# Mutations in a nanobody against 8-oxo-dGTP diphosphatase

The target is 8-oxo-dGTP diphosphatase, and the binder is a nanobody (VHH).

Target sequence: MSDTPRKILLVAACALIDTDGRILLAQRPEGKSLAGLWEFPGGKVEPGETPEETLVRELEEELGIQTKIPCLAPLTFASHSYETFHLLMPLYICRRFEGIPTGREGQAIKWVRSNALRDYPMPPADEPLIPILQDLL

Starting nanobody, the first template: QVQLVESGGGLVQAGGSLRLSCTASGRDFEILGMAWFRQAPGKEREFLATVDFDINLTYYMDSVKGRFTISRDKGKNTVYLQMDSLKPEDTAVYYCTADLFGRSSYLYWGQGTQVTVSS

Predicted starting complex, target first:
């Protein structure tokens, strides 16, 4: 709570894409902020991690799947201001992973076709990513 | 680390009101939102209401909708639960939680405050 410049918080997110071109969304569970909204899996980049390392860790923790850094392709980023910090959230795509995604943290998950993404309410930070993904797919 | 401290609990007669408050303190944390849960004796913890710190979207479980109101102070890490038209079945320990950005799997929990509603 200083007069210093607003802190930038780095969060990595991933659009997992299956062989049919569907994208995996995770629903925020009851008790979490914005419960019921859908988001891309991911998490905060911790000290000493790259965004890719963060995603390998978070995808295993959240969904029980395993992937490798070369399988993560940077696509775009979200940039969104909160009251006390600014979010910078690179979005990667990942088409190659092992395991069947399971909501290991109590979240519902769903494979969604690109043209149906707008049917799934998302946090304001994630919403601008939808048209970019739709243009890709 | 973050610490959450609830206050405002107590004994109230049925039909009465109480206002709970909770403040998150500590360092190196970013809050996405705060919420209230309760746990009655012998029962599981029950989610009640949440508010996010971006667009102030609130969400309530049907059991308390219309009777309980969640709110927050802008620019502070403080959340409130206004409880009106209290019933004996609202008797429980009430817990404040914080949803920290980057910790998607976990909620941080306070120690709880007792609310007892007498008939």
């Amino acid at each position: 709570m200083s007069d210093t410049p607003r802190k930038i918080l780095l969060v990595a997110a991933c659009a997992l894409i299956d062989t049919d071109g569907r994208i995996l969304l995770a629903q925020r569970p009851e008790g979490k902020s914005l419960a019921g909204l859908w988001e891309f899996p991911g998490g905060k980049v911790e000290p000493g991690e790259t965004p890719e390392e963060t995603l390998v860790r978070e995808l295993e923790e959240e969904l029980g799947i395993q992937t490798k850094i070369p399988c993560l392709a940077p696509l775009t980023f979200a940039s969104h201001s909160y009251e006390t910090f600014h979010l910078l959230m690179p979005l990667y795509i990942c088409r190659r992973f092992e395991g069947i995604p399971t909501g290991r943290e109590g979240q519902a998950i769903k494979w969604v076709r690109s043209n149906a993404l707008r049917d799934y309410p998302m946090p304001p930070a994630d919403e601008p990513l939808i048209p970019i993904l739709q243009d890709l797919l | 680390q973050v610490q959450l401290v609830e206050s405002g609990g107590g004994l109230v007669q049925a039909g009465g009101s109480l206002r709970l408050s909770c403040t998150a303190s500590g360092r190196d944390f970013e809050i996405l939102g705060m919420a209230w849960f309760r746990q009655a004796p012998g029962k599981e913890r029950e989610f009640l209401a949440t508010v996010d710190f971006d667009i102030n979207l609130t969400y309530y479980m049907d059991s308390v909708k219309g009777r309980f109101t969640i709110s927050r102070d802008k620019g502070k890490n403080t959340v409130y639960l206004q409880m009106d038209s209290l019933k004996p079945e609202d008797t429980a320990v009430y817990y404040c939680t914080a949803d920290l950005f980057g910790r998607s799997s976990y909620l941080y929990w306070g120690q709880g405050t007792q609310v007892t509603v007498s008939s």

Every structure and effect described here comes from model-based prediction, and none has been tested by experiment. Residues are numbered sequentially along each chain shown.

## R103Y and S105N

The first step changed two CDR3 residues of the nanobody. In the template, R103 made no steady contact with the target, while S105 lay against the target's E105. The mutations R103Y and S105N replaced them with a larger aromatic residue and a longer polar one.

Predicted affinity was essentially unchanged, and the starting design remained the template. The new Y103 only grazed the target's K32, whereas N105 kept its contact with E105 and added a hydrogen bond to it. Elsewhere, the binder's E30 lost its salt bridge with K44 and its contact with L9, gaining a hydrogen bond to T84. The gain at N105 may have been offset by the loss at E30, but the two mutations came together and their effects cannot be separated.

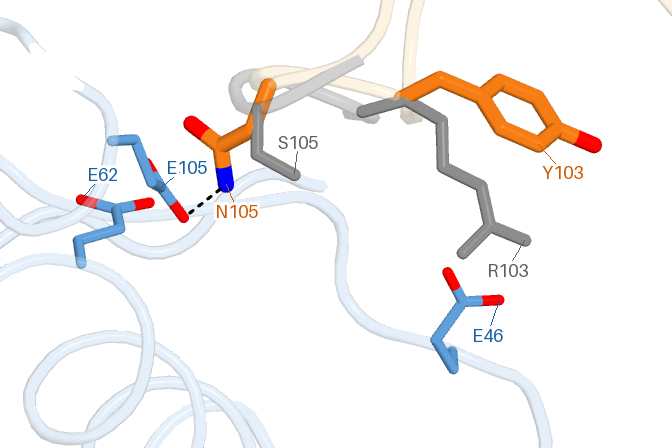
Close-up of R103Y and S105N, with the old side chains in gray, the new ones in orange and the target's E46, E62 and E105 in blue. The close-ups each come from a single predicted structure, whose polar contacts are dashed; the text counts only contacts that most of the models share.

## G102L

Next to R103 in CDR3 sits G102, which made only slight contact with the target's K44 and E58. G102L gave this position a sizeable hydrophobic side chain.

The calculation showed no clear preference between leucine and glycine, so the template stayed as it was. L102 did find hydrophobic partners, V11 and L87 on the target. At the same time, the binder's E30 again lost its salt bridge with K44, and F101 gave up its contact with L9. One plausible reading is that the new hydrophobic contact was paid for by these losses.

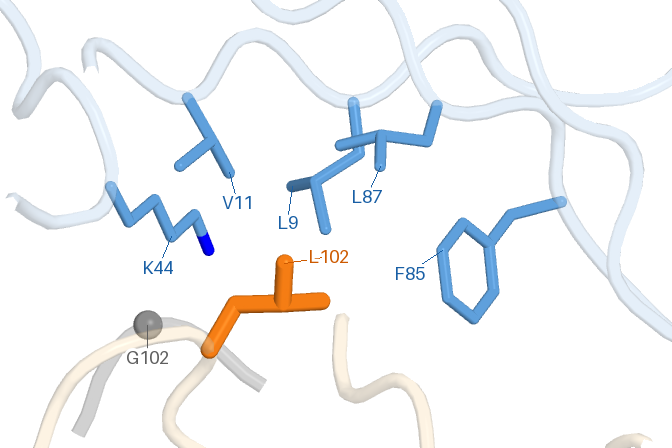
Close-up of G102L, with the target's L9, V11, K44, F85 and L87.

## D52E

D52, in CDR2, rested against the target's L34. The mutation D52E kept the negative charge and lengthened the side chain.

This change was disfavored by the calculation, and the template was retained. E52 still touched L34 and also reached S33, so the loss did not arise from missing contact at the position itself. The surroundings fared less well: the binder's E30 lost its salt bridge with K44, D54 its contact with H80, and I55 its contact with P124. Since charge was conserved, the extra length is the likelier cause of the disturbance.

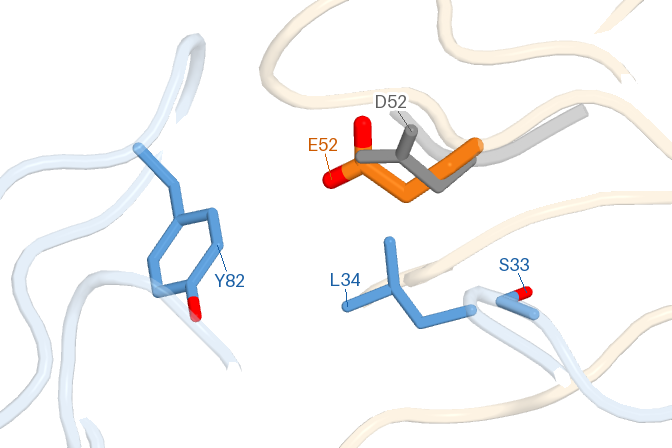
Close-up of D52E, with the target's S33, L34 and Y82.

## G33N

G33 lies in CDR1 and touched the target's S33 only lightly. G33N introduced a polar side chain where there had been none.

The mutation was predicted to destabilize the complex strongly, and it was not carried forward. The model gave no reliable placement for N33 against the target, so there are no new contacts to interpret. Size offers a tentative explanation: a position occupied by glycine may have little room for anything larger.

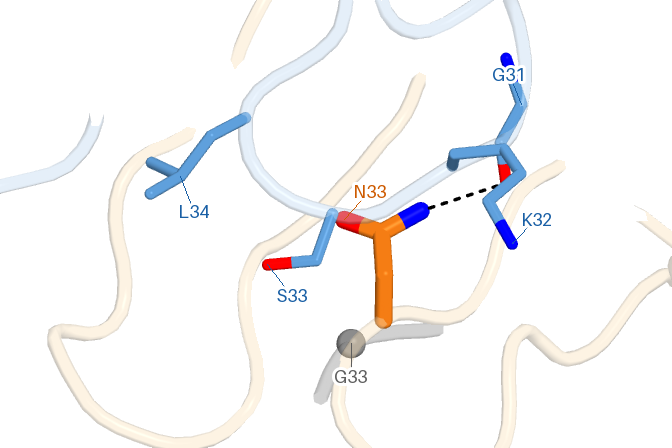
Close-up of G33N, with the target's G31, K32, S33 and L34.

## F29L and L32I

Two CDR1 residues changed together in this step. F29 had no steady contact with the target, and L32 lay against Y82. F29L exchanged an aromatic side chain for a smaller aliphatic one, while L32I swapped one aliphatic residue for another of the same size.

Predicted affinity rose, and the double mutant became the new template. I32 touched F85 as well as Y82, while L29 made a slight contact with T84. Nearby, the binder's D28 formed a salt bridge with the target's K7. The wider hydrophobic contact of I32 with two aromatic residues probably contributed, although the pair was never split and neither mutation can be credited alone.

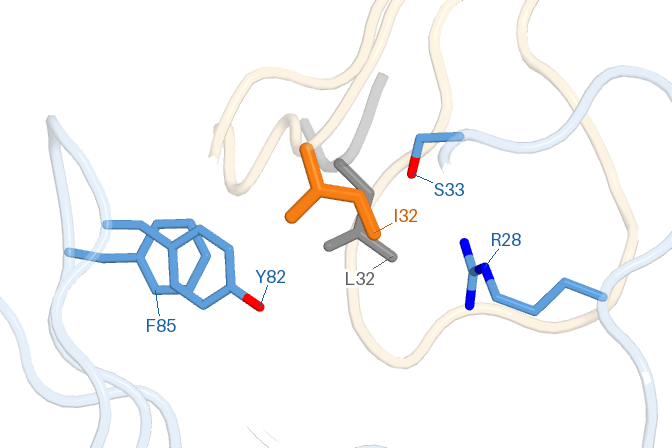
Close-up of L32I, with the target's R28, S33, Y82 and F85.

## L57H

L57, at the end of CDR2, contacted the target's L34. L57H placed a more polar, ring-bearing side chain there.

The calculation disfavored histidine, and the template from the previous step was kept. H57 still touched L34, but the binder's L107, in CDR3, lost its contact with G31. Histidine's polarity probably makes it a poorer neighbor than leucine for a hydrophobic residue such as L34.

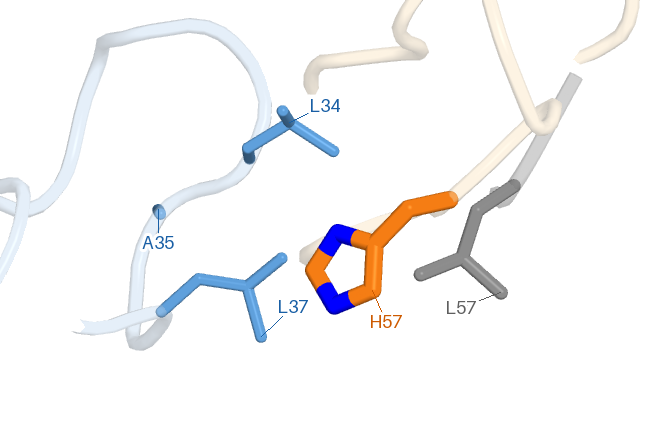
Close-up of L57H, with the target's L34, A35 and L37.

## L29N and S105Y

This step joined a CDR1 mutation to one in CDR3. L29 touched the target's T84 slightly, and S105 had light contact with P29, K32 and E105. L29N made the first position polar; S105Y put a large aromatic residue at the second.

The combination was expected to hurt binding badly, and the template did not change. Yet Y105 gained a broad set of contacts, with R28, P29, K32, E39, E105 and Q107, plus a hydrogen bond to E39 and another from its backbone to E105. N29 still made only slight contact with T84, and the framework residue G75 lost its backbone hydrogen bond to E83. The contacts do not explain so large a predicted loss, nor do they show which mutation was responsible.

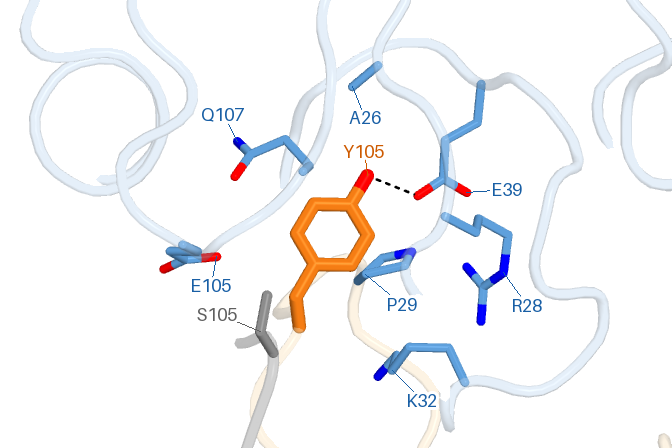
Close-up of S105Y, with the target's A26, R28, P29, K32, E39, E105 and Q107.

## D99P

D99, in CDR3, was among the most connected residues of the template. It formed salt bridges with the target's R28 and K32 and hydrogen bonds to both the side chain and the backbone of S33. D99P replaced this acid with an uncharged, rigid residue.

A large fall in predicted affinity followed, and aspartate stayed in the template. The model could not place P99 dependably at the interface. The likely reason is loss of charge: proline cannot form salt bridges with the two basic residues that D99 had engaged.

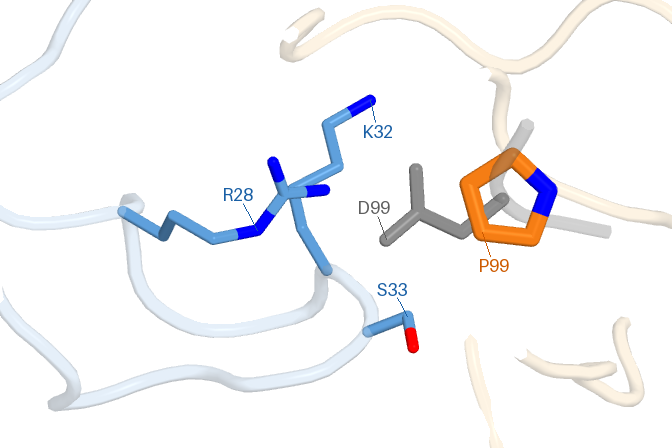
Close-up of D99P, with the target's R28, K32 and S33.

## S104P and S105K

Here two neighboring CDR3 serines were replaced. S104 made a hydrogen bond from its backbone to the target's K32, and S105 lay lightly against P29, K32 and E105. S104P brought in proline, and S105K a long, positively charged side chain.

The pair was predicted to destabilize the complex severely, leaving the template unaltered. Neither new residue had a trustworthy position in the model. Proline restricts the backbone, which may be unwelcome at a residue that bonds through its backbone, but S105K could equally have contributed.

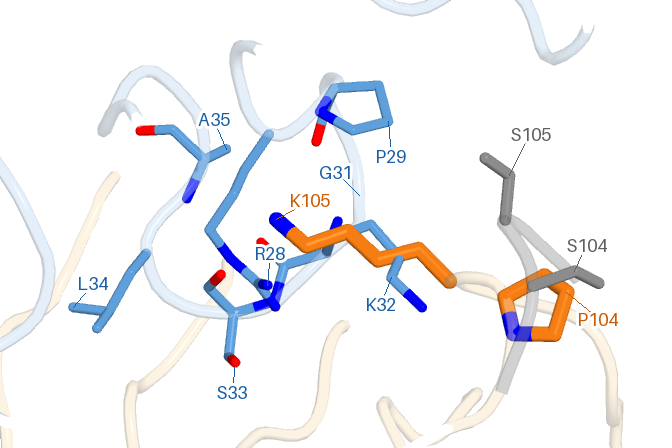
Close-up of S104P and S105K, the variant laid onto the earlier design's pose, with the target's R28, P29, G31, K32, S33, L34 and A35.

## E30V

The binder's E30, in CDR1, combined two roles. It formed salt bridges with the target's K7 and K44, and it also lay against the hydrophobic residues L9 and F85. E30V removed the charge and left a compact hydrophobic side chain.

Valine was expected to weaken binding, so glutamate remained in the template. V30 kept the contacts with L9 and F85 but had no salt bridge with either lysine. With the hydrophobic contacts preserved, the missing negative charge is the most probable source of the predicted loss.

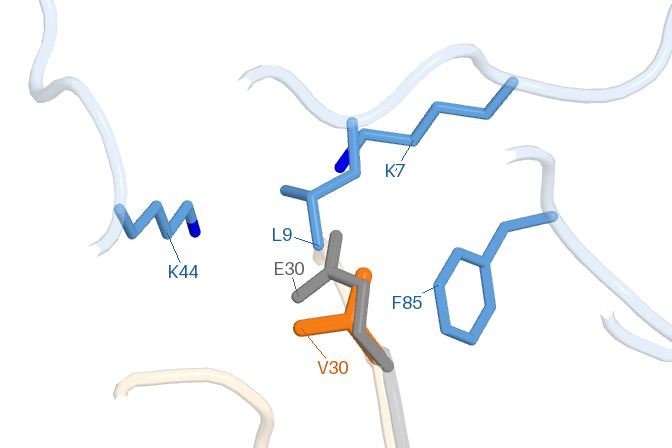
Close-up of E30V, with the target's K7, L9, K44 and F85.

## F101V

F101, in CDR3, reached into a hydrophobic patch of the target made up of L9, V11, Y82 and L87. F101V kept the hydrophobic character but gave up the aromatic ring and much of the bulk.

The smaller residue was favored by the calculation and was carried into the new template. V101 touched L9 and F85, a narrower set of partners than before. Meanwhile the binder's R103 gained a hydrogen bond to the backbone of the target's F40. A less bulky residue at 101 may have let the loop settle better, though this is an inference from size alone.

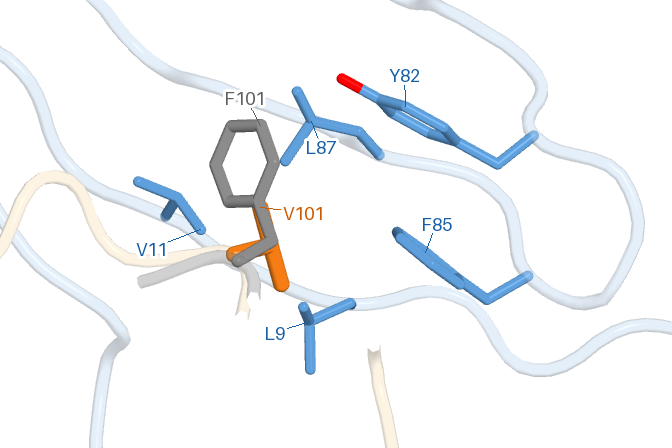
Close-up of F101V, with the target's L9, V11, Y82, F85 and L87.

## G33T and G102S

Two glycines were replaced in this step. G33, in CDR1, still made slight contact with the target's S33, and G102, in CDR3, lightly touched V11, G42, G43, K44 and E62. G33T and G102S each added a small polar side chain.

Predicted affinity dropped sharply, and both glycines were kept in the template. Neither T33 nor S102 could be positioned reliably. G33N alone had also been strongly disfavored, whereas G102L had been neutral in an earlier template. Added bulk at position 33 is therefore the more likely problem, but the pair does not prove it.

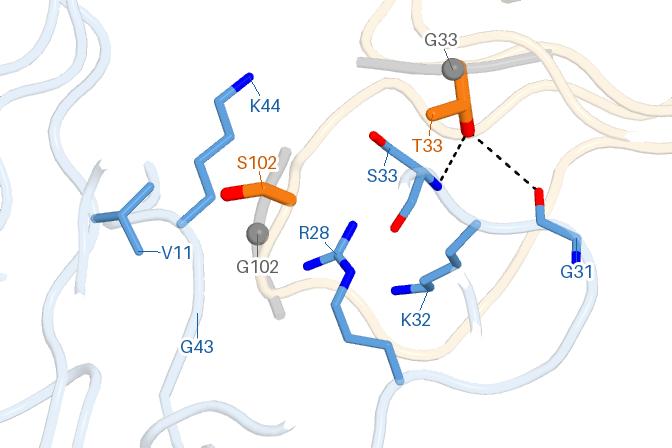
Close-up of G33T and G102S, with the target's V11, R28, G31, K32, S33, G43 and K44.

## D52N and Y106V

D52 returned in this step, still resting against the target's L34, together with Y106 in CDR3, whose backbone formed a hydrogen bond to K32. D52N removed a negative charge at nearly constant size, and Y106V replaced a large aromatic side chain with a small aliphatic one.

The calculation found no meaningful difference, and the template was left alone. N52 touched S33 and L34 and formed a hydrogen bond to S33, while V106 retained the backbone hydrogen bond to K32. That bond does not depend on a tyrosine side chain, which may be why the change at 106 appeared tolerable, although the two effects could also have cancelled.

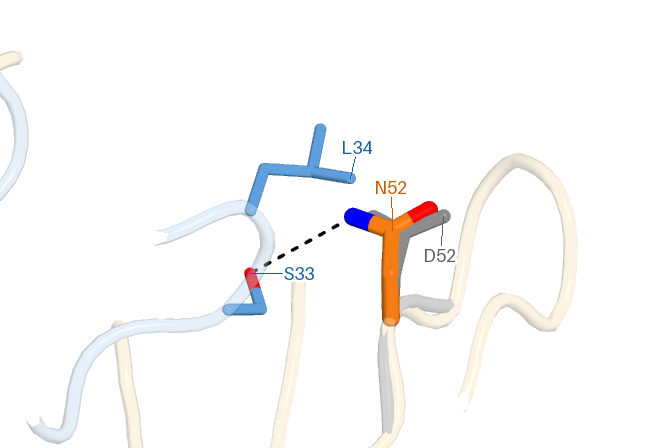
Close-up of D52N, with the target's S33 and L34.

## D54I and S105E

D54, in CDR2, formed a hydrogen bond to the target's H80 and touched Y82. In CDR3, S105 contacted P29 and E105, with a backbone hydrogen bond to the latter. D54I turned the first position hydrophobic, and S105E made the second negatively charged.

Together they were predicted to harm the complex greatly, and the template was not updated. I54 contacted Y82 and P124, but the binder's new glutamate at 105 had only slight contact with K32. The binder's E30 lost its salt bridge with K7, and I32 lost its backbone hydrogen bond to S33. Repulsion between the new glutamate and the target's own E105 is a possible cause, but D54I cannot be cleared on this evidence.

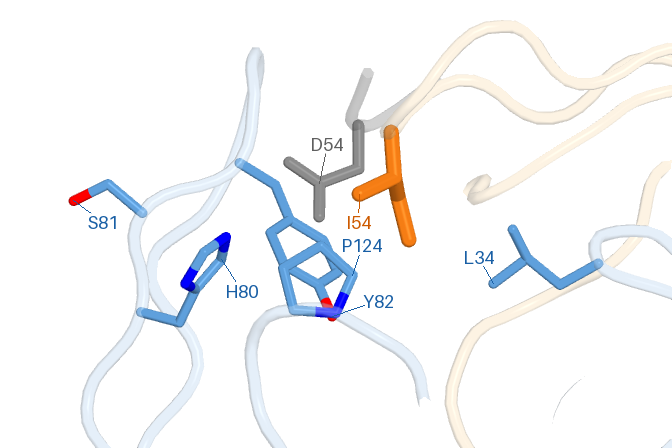
Close-up of D54I, with the target's L34, H80, S81, Y82 and P124.

## D54L

Position 54 was then changed on its own. D54 still had its hydrogen bond to H80 and its contacts with H80 and Y82, and D54L exchanged them for whatever a flexible hydrophobic side chain could reach.

Leucine was predicted to stabilize the complex, and it entered the template. L54 touched S33, L34, Y82 and F85, and the neighboring D52 gained a hydrogen bond to S33. There were costs, since the binder's D28 lost its salt bridge with K7 and E30 its contact with F85. On balance, a hydrophobic side chain seems to suit the largely hydrophobic surroundings of L34, Y82 and F85 better than a charged one.

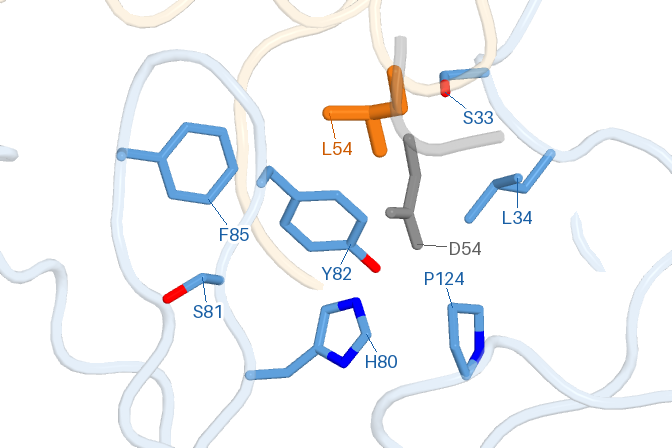
Close-up of D54L, with the target's S33, L34, H80, S81, Y82, F85 and P124.

## V101I and R103T

By this step R103 had become deeply involved in the modelled interface. It formed salt bridges with the target's E39 and D126, a hydrogen bond to the backbone of F40, and contacts with P41, G42, G43 and M89, despite lying close to the like-charged R28. V101 touched L9, K44 and F85. V101I added a little bulk, and R103T removed the positive charge.

The double mutation was strongly disfavored, and the template held. I101 kept L9 and F85 but not K44, while T103 was left with a backbone hydrogen bond to K32. Threonine carries no charge to pair with E39 or D126, which probably accounts for much of the predicted loss; the share due to V101I is unknown.

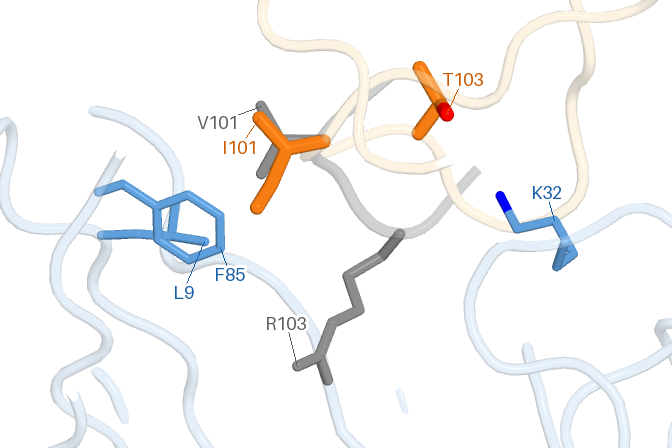
Close-up of V101I and R103T, the old binder laid onto the new pose, with the target's L9, K32 and F85.

## R103W

R103 was also replaced alone, from the same network of salt bridges and contacts. R103W substituted a large, neutral aromatic side chain.

Predicted affinity again fell steeply, and arginine stayed. W103 had no lasting contact with the target. D52 lost its hydrogen bonds to S33 and to the backbone of L34, though D99 and S105 each gained one, to S33 and E105 respectively. With no second mutation to share the blame, the result suggests that tryptophan's size cannot replace arginine's charge here.

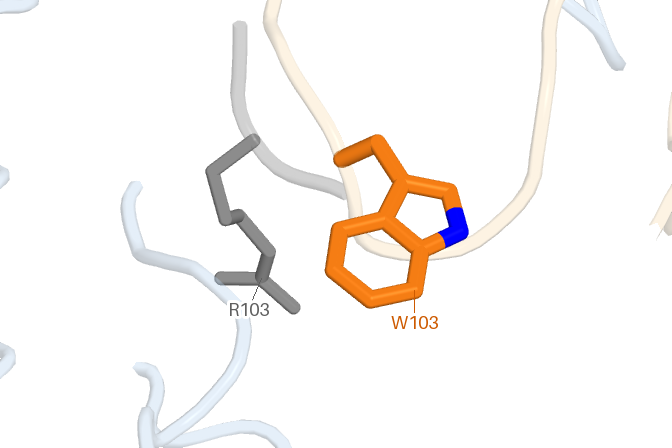
Close-up of R103W, the old binder laid onto the new pose, with no target residue close enough to be drawn.

## The resulting design

The best design was therefore the template that emerged from D54L. It carries F29L, L32I, D54L and F101V, and its predicted affinity is far above that of the starting nanobody.

Final nanobody: QVQLVESGGGLVQAGGSLRLSCTASGRDLEIIGMAWFRQAPGKEREFLATVDFLINLTYYMDSVKGRFTISRDKGKNTVYLQMDSLKPEDTAVYYCTADLVGRSSYLYWGQGTQVTVSS

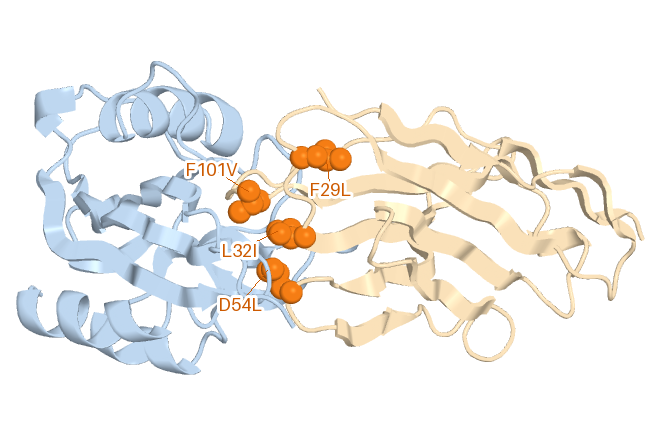
The whole final complex, with the target in pale blue, the binder in pale orange and the side chains that differ from the start as orange spheres.

## What this target wants from a binder

The predictions favor a binder that matches charge with charge around a hydrophobic center. Acidic side chains are favored at 30 and 99, facing the target's K7 and its R28 and K32. Arginine is favored at 103, where it meets E39 and D126. Its value depended on context: R103Y, paired with S105N, was neutral in the starting design, before arginine had made these contacts.

Between these charges, the predictions favor modest hydrophobic side chains. Leucine at 54 and valine at 101 each improved on the residue before them, and leucine at 57 was preferred to histidine. Isoleucine at 32 is promising, but it was only tried alongside F29L. Hydrophobicity alone is no guarantee at 54, since isoleucine fared badly there in company with S105E.

Glycine is best kept at 33, where both replacements went with large predicted losses, one of them on its own. Position 102 accepted leucine without clear benefit. At 52, aspartate is preferred to glutamate, while asparagine looked neutral beside Y106V. Serine remains the cautious choice at 104 and 105: proline at 104, and tyrosine, lysine or glutamate at 105, appeared only in pairs that did poorly, so their separate effects remain open.